Swapping side chains on a nanobody against an Arm DNA-binding domain-containing protein

The target is an Arm DNA-binding domain-containing protein from Pseudomonadota: MAVLTDTKARHIKPDDKPLPHGGITGLTLHPSSVKGRGKWVFRYVSPVTQKRRNAGLGTYPEVSIAEAARTARIMCKMASESIAVWHSNRS

The starting binder is a nanobody, numbered sequentially along its chain: QVQLVESGGGLVQAGGSLRLSCAASGYISDDTVMGWFRQAPGKEREGVAAMILINNLPLYADSVKGRFTISRDKGKNTVYLQMDSLKPEDTATYYCAAQDFGGDRRSKTQWGQGTQVTVSS

Predicted structure:
């Protein structure tokens, strides 16, 4: 799946469907009421609660595609580490 | 090579408040997550709150959501846990933790020595 580009992101319209990032499962740019602007939403497994959650990562373009991806990757790594730690502790 | 020092624990009555501090010595990258875990006697250690330092994004356990607030001191590698509306079940040793998630290499979680929080009814 192709990674979301600035060209596509900056043309997001209020009536568009959310645009997936394409490189990070669960990361999506949601349209706002203003053309060319959106809200980053990341669906993840919380490393604290171990439940599926949605997190807002800020507003495009103030939070760039790269910044949103970096934050989401850290959250993914945290979730993997929490699962591995809990699994290890229980064996 | 990061050392974490917790402070701010103590004895408080139910409904009271405490503020924990965790100071990190040494280098902390923006790809670091700092947070708090707790462990009561006879129980497994559980996550309480975490902060992703890139954008100060907080994460909370359901049991503390709305009562605890994690925050960061600008220009310092110090995180705080403001604990309000404390309950006896919040009694535990609270540990600060830090882990750098930058790059491809897995880093080890660094742990503080812990600070005791006791909430009396």
């Amino acid at each position: 799946m192709a990674v979301l580009t600035d060209t596509k992101a900056r043309h997001i319209k209020p009536d568009d469907k959310p645009l997936p990032h394409g490189g990070i499962t669960g990361l999506t740019l949601h349209p706002s009421s203003v053309k060319g602007r959106g809200k980053w939403v990341f669906r993840y497994v919380s490393p604290v609660t171990q439940k599926r959650r949605n997190a807002g990562l800020g507003t495009y373009p103030e939070v760039s595609i790269a910044e949103a991806a970096r934050t989401a990757r850290i959250m993914c790594k945290m979730a993997s580490e929490s699962i591995a730690v809990w699994h290890s502790n229980r064996s | 090579q990061v050392q974490l020092v917790e402070s701010g624990g103590g004895l408080v009555q139910a409904g009271g408040s405490l503020r924990l501090s965790c100071a990190a010595s040494g280098y902390i990258s923006d790809d670091t997550v700092m947070g708090w875990f707790r462990q009561a006697p006879g129980k497994e250690r559980e996550g309480v709150a975490a902060m992703i330092l890139i954008n100060n994004l907080p994460l909370y356990a359901d049991s503390v959501k709305g009562r605890f607030t994690i925050s960061r001191d600008k220009g310092k590698n110090t995180v705080y846990l403001q604990m309000d509306s404390l309950k006896p079940e919040d009694t535990a040793t609270y540990y600060c933790a830090a882990q750098d998630f930058g790059g491809d290499r897995r880093s080890k979680t660094q742990w503080g020595q812990g600070t005791q929080v006791t909430v009396s009814s």

All structures and binding effects here are computed estimates that only experiments could confirm.

Would the I52R variant be predicted to bind the target more weakly than the starting design, or more strongly? Far more weakly, the prediction says. In the binder's CDR2, I52 rests against I74, M75 and M78 on a target helix. With arginine, no reliable binding pose emerges, probably because a long, charged side chain suits this greasy patch poorly.

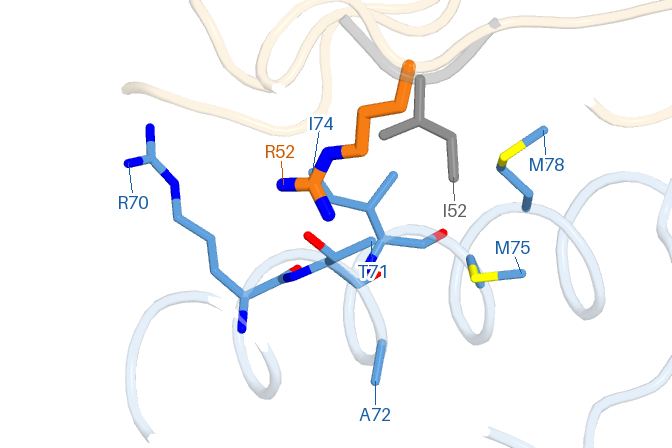
I52R overlaid on the starting pose near target I74, M75 and M78, with the old side chain gray, the new one orange and target residues blue. In every panel, a dashed line is a polar contact in that particular model; some don't hold up in repeat predictions, and the text doesn't count them.

What would you expect D31E, in CDR1, to do to predicted binding? Probably strengthen it. The aspartate forms a salt bridge with target R70 and touches I74. Glutamate keeps both contacts and also lies against R70, perhaps thanks to its extra carbon, while binder D30 gains its own salt bridge to that arginine. This variant becomes the current lead.

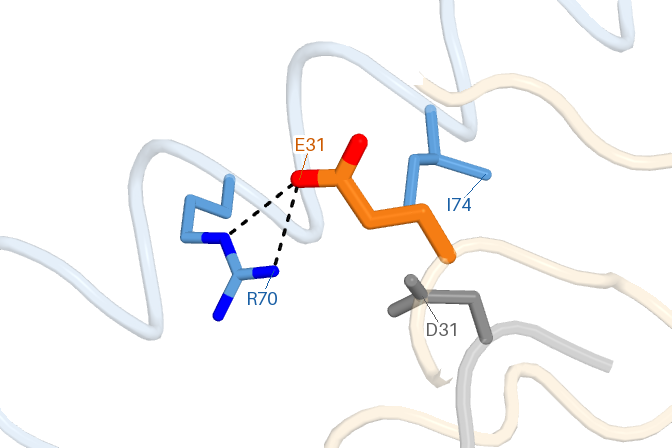
D31E beside target R70 and I74.

How does S107A, in CDR3, affect computed affinity? No discernible effect is predicted. Neither serine nor alanine makes a lasting contact with the target in this pose, and the lead keeps serine.

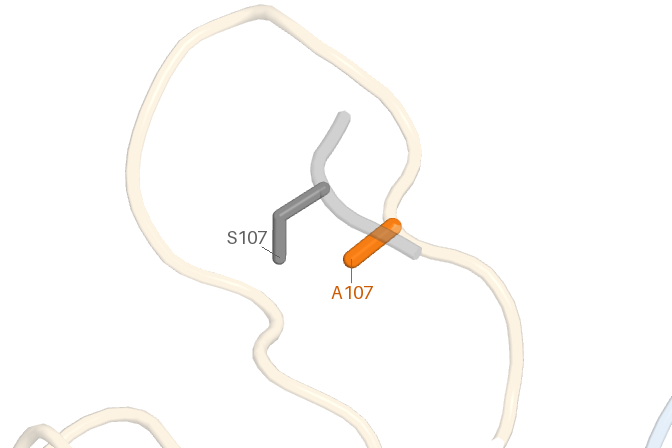
S107A, with no target residue close enough to draw.

Would A50G, in CDR2, make modelled binding weaker or stronger than in the current lead? Stronger, most likely. Alanine only grazes target M78 and glycine has no stable contact, but the pose shifts. Binder L59 gains contact with target W86, and the backbones of binder R105 and S107 hydrogen-bond to target K77 and E81, respectively. Meanwhile, binder V33 and I52 leave M78, and binder R106 loses its salt bridge to E81. Removing the methyl group may allow a better overall fit. The lead now carries D31E+A50G.

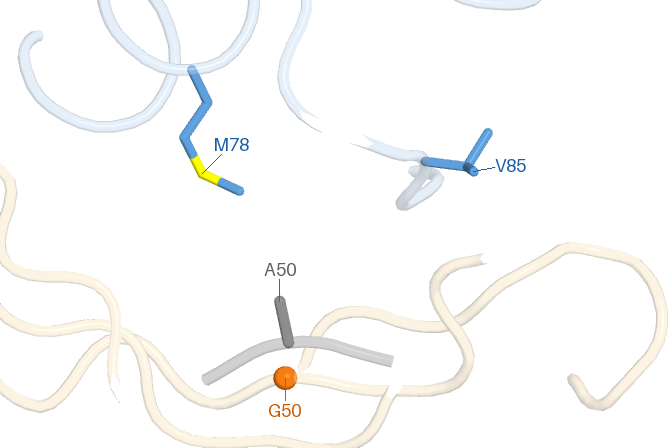
A50G near target M78 and V85.

What might N55T, also in CDR2, do to binding? It is predicted to strengthen it. Asparagine hydrogen-bonds to the backbone of target L57, whereas threonine nestles against V63 in a target loop. Its methyl group plausibly suits that nonpolar neighbor well enough to repay the lost bond. The lead becomes D31E+A50G+N55T.

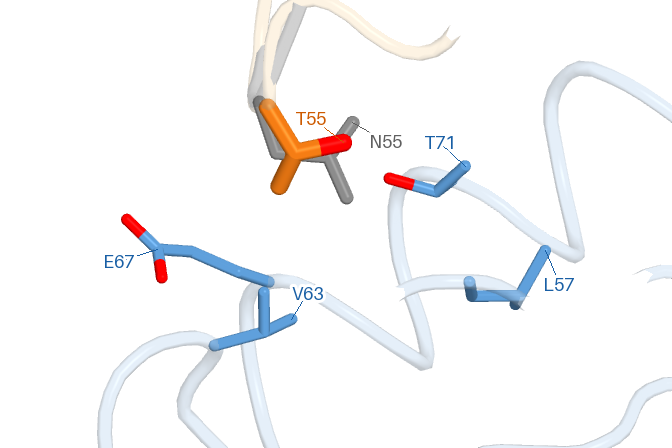
N55T among target L57, V63, E67 and T71.

What effect does S107A have on this lead? Predicted affinity stays about the same. Serine now makes two hydrogen bonds to target E81, through its backbone and its side chain. Alanine retains the backbone bond, so the hydroxyl seems dispensable. The swap is not kept.

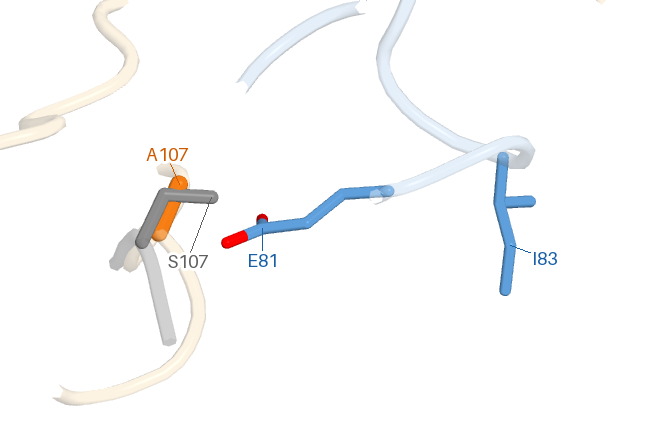
S107A beside target E81 and I83.

Would the N56D variant be predicted to bind more weakly or more strongly? Probably neither. This CDR2 position has no consistent target contact with either side chain, so the new charge has no evident partner. The lead stays as it is.

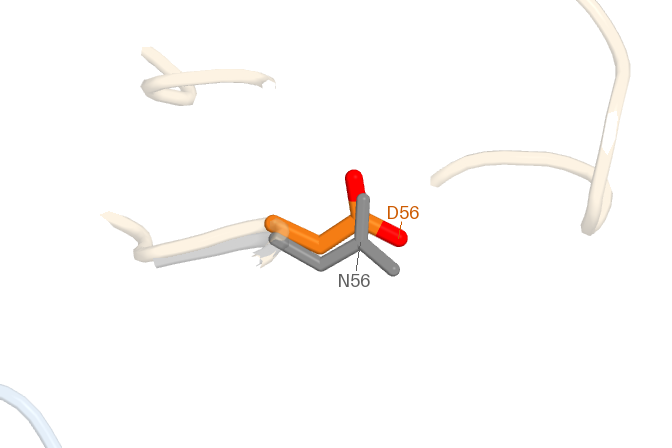
N56D, with no target residue within drawing range.

What do you expect from M34I, in CDR1? Probably no change in computed binding. Neither methionine nor isoleucine engages the target steadily, and the lead retains methionine.

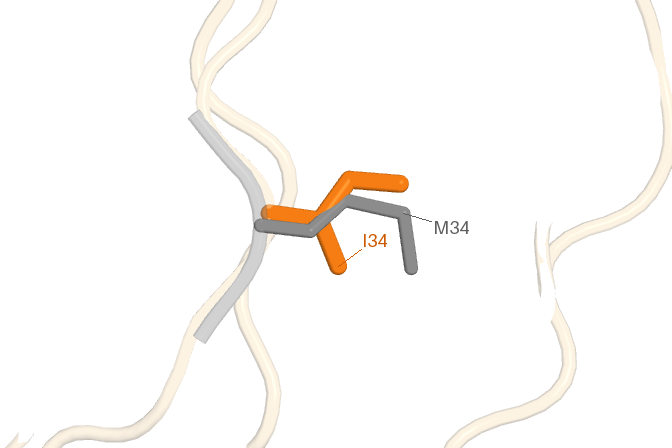
M34I, shown without target residues because none is near enough.

How does G50Y change the picture? Predicted affinity decreases, and glycine stays. Glycine just brushes target W86, while tyrosine presses against M78 and W86 and hydrogen-bonds to the W86 backbone. The pose shifts, bringing binder Q99 to W86 and binder W111 to target V85, but binder L59 loses both M78 and W86. Since glycine also outperforms alanine, bulk here seems to disturb a better arrangement, whatever contacts it adds.

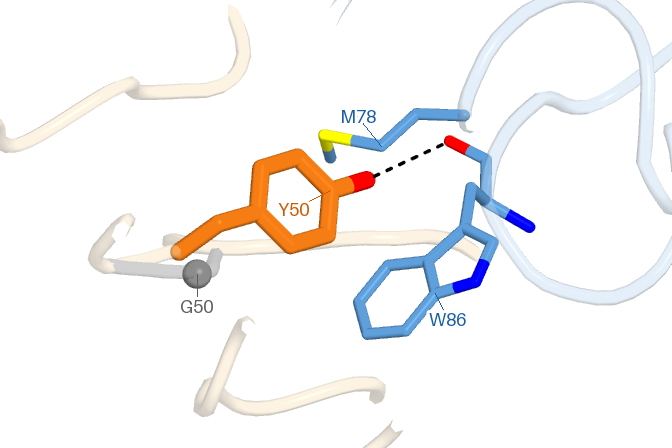
G50Y next to target M78 and W86.

Would L59Y, in CDR2, weaken predicted binding or strengthen it? Weaken it, most likely. Leucine lies against target M78 and W86, whereas tyrosine merely skims H87. In the shifted pose, binder I52 regains M78 and binder F101 and R106 engage target E81, apparently without making up the loss. The larger ring may not fit where leucine does, and the lead keeps L59.

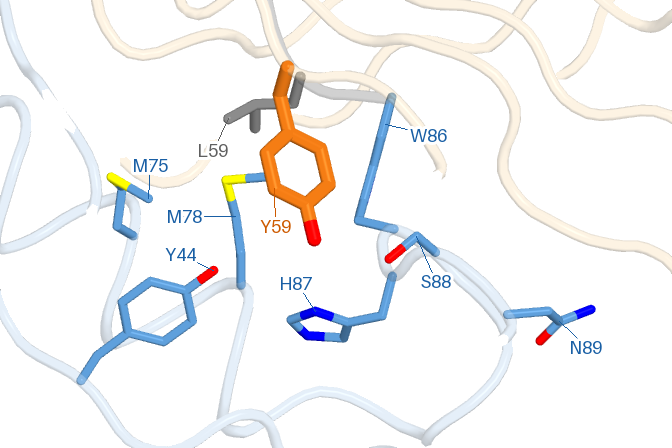
L59Y near target M78, W86 and H87.

What would the charge reversal R106E, in CDR3, do to modelled binding? Probably nothing. Placing an acid near target E81 could cause repulsion, but in this pose both arginine and glutamate make only glancing contact with it. The lead is unchanged.

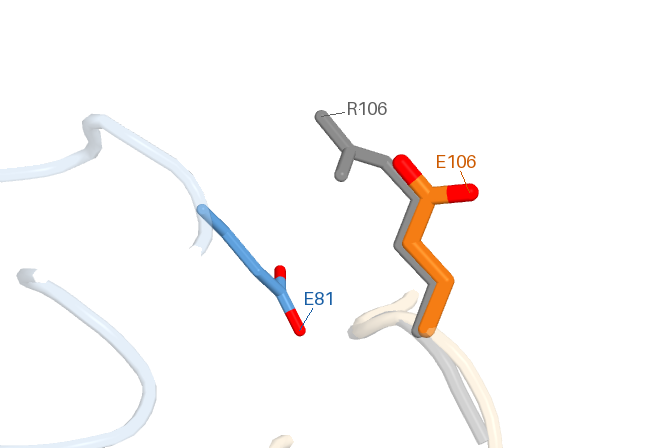
R106E near target E81.

What is the effect of I54K, in CDR2? Predicted affinity falls sharply, so isoleucine stays. It sits against E67, R70 and I74 on the target helix, while lysine holds no stable contact. Binder I52, T55 and L57 also lose their respective contacts with target T71, V63 and L57, and binder K65 ends up near the like charge of target R53. A positive charge beside R70, in place of nonpolar packing, may unsettle the whole loop.

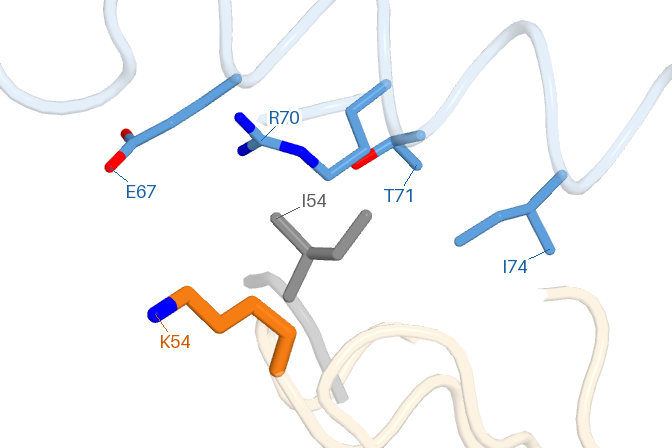
I54K facing target E67, R70, T71 and I74.

Would V33I, in CDR1, be expected to bind more weakly or more strongly than the current lead? The two are predicted to be roughly equal. Valine touches target W86, and isoleucine reaches I74 as well. The contacts do not explain why this brings no gain, and valine remains.

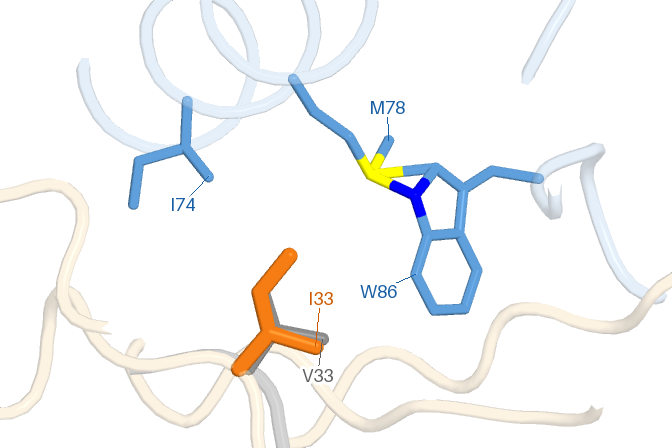
V33I near target I74, M78 and W86.

What would you expect of I54L? Probably little change in predicted binding. Of isoleucine's three target partners, E67, R70 and I74, leucine keeps only R70, while binder T55 gains a hydrogen bond to target T71. Set beside the lysine result, this suggests that nonpolar character matters more here than exact shape. The lead keeps isoleucine.

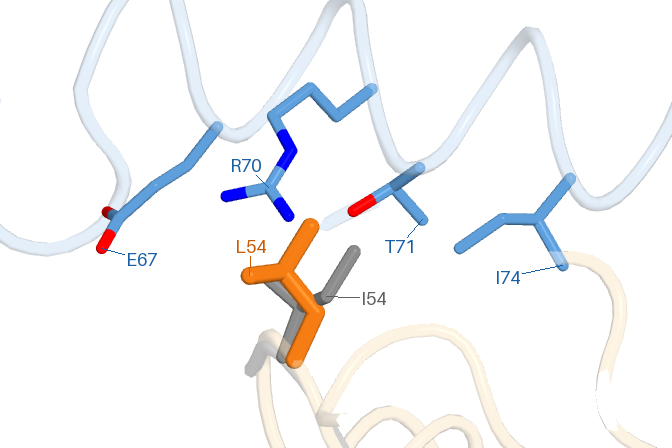
I54L facing target E67, R70, T71 and I74.

How does T55E affect computed affinity? A large decrease is predicted, and threonine stays. Threonine leans on target V63, but with glutamate the complex has no dependable pose. A longer, negative side chain may be unwelcome beside that valine and the acidic target E67, where neutral asparagine and threonine are both accommodated.

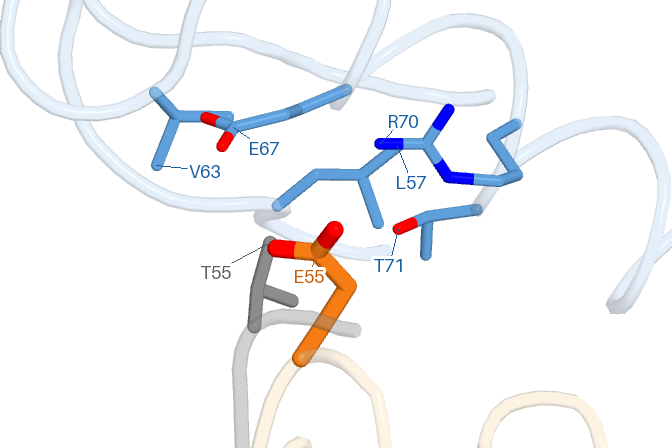
T55E among target L57, V63, E67, R70 and T71.

Would G103W, in CDR3, make predicted binding weaker or stronger? Probably neither. Glycine hydrogen-bonds to target K77 through its backbone, and tryptophan does the same, its large ring finding no partner. The swap is not carried forward.

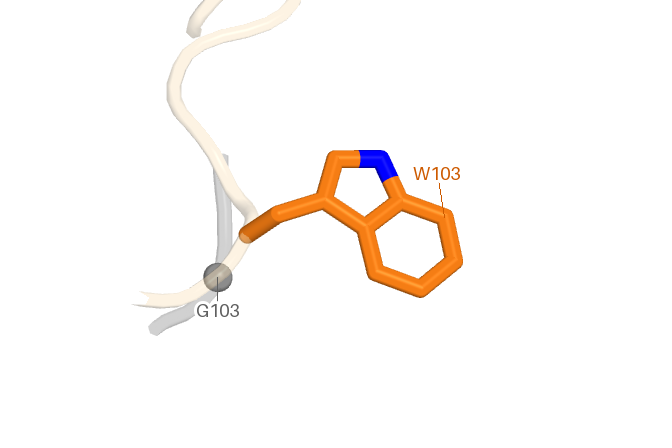
G103W, with no target residue close enough to be shown.

What might I52Q do to modelled binding? Probably weaken it greatly, so the lead keeps I52. Isoleucine now packs against target T71 and I74, and glutamine leaves no trustworthy pose. As both arginine and neutral glutamine fare badly, the likely problem is the loss of a hydrophobic side chain rather than charge alone.

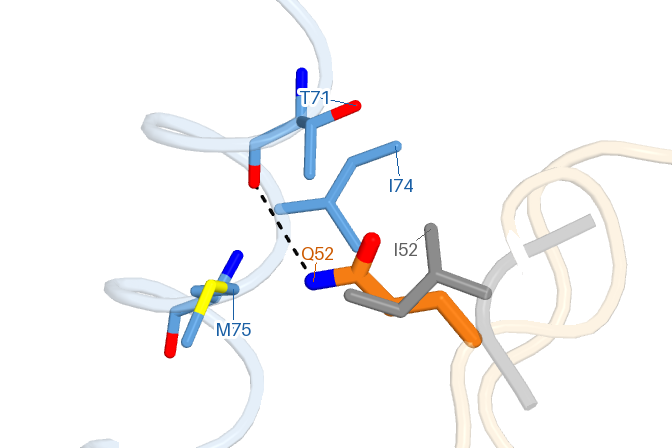
I52Q near target T71, I74 and M75.

The best design overall is D31E+A50G+N55T, with a confidently modelled interface and far stronger predicted binding than the start. Its sequence is: QVQLVESGGGLVQAGGSLRLSCAASGYISDETVMGWFRQAPGKEREGVAGMILITNLPLYADSVKGRFTISRDKGKNTVYLQMDSLKPEDTATYYCAAQDFGGDRRSKTQWGQGTQVTVSS

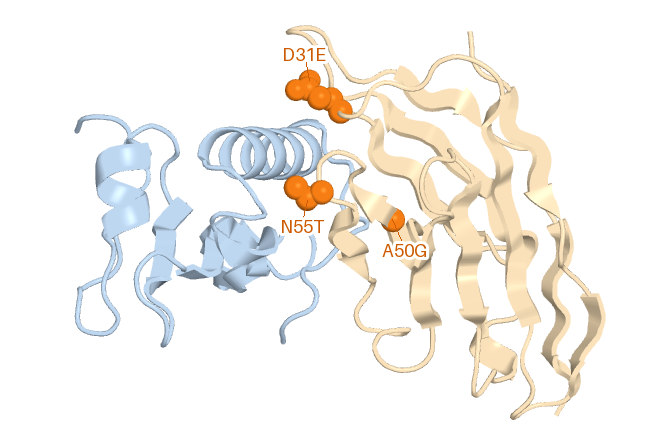
The whole final complex, with the target pale blue, the binder pale orange and the side chains that differ from the start as orange spheres.

For this target, the predictions favor nonpolar packing along the helix bearing R70, I74 and M78, with acidic partners for R70. On the binder, that means isoleucine at 52, isoleucine or leucine at 54, and glutamate at 31 alongside D30. They also favor threonine at 55 against target V63, and glycine at 50, which seems to let binder L59 reach both target M78 and W86.

In the model, the binder's framework adds contacts with the target loop from V85 to N89, and binder F101 covers target I74, K77 and M78, though no swap tests these. Binder positions 103 and 107 hold target K77 and E81 through backbone bonds, and the swaps tried there, like those at 33, 34, 56 and 106, make little predicted difference.

The predictions argue most strongly against polar or charged replacements at binder 52, lysine at 54 and glutamate at 55, and also against tyrosine at 50 or 59. They favor judging a swap by the fit of the whole interface, since a side chain can gain contacts while the design loses ground.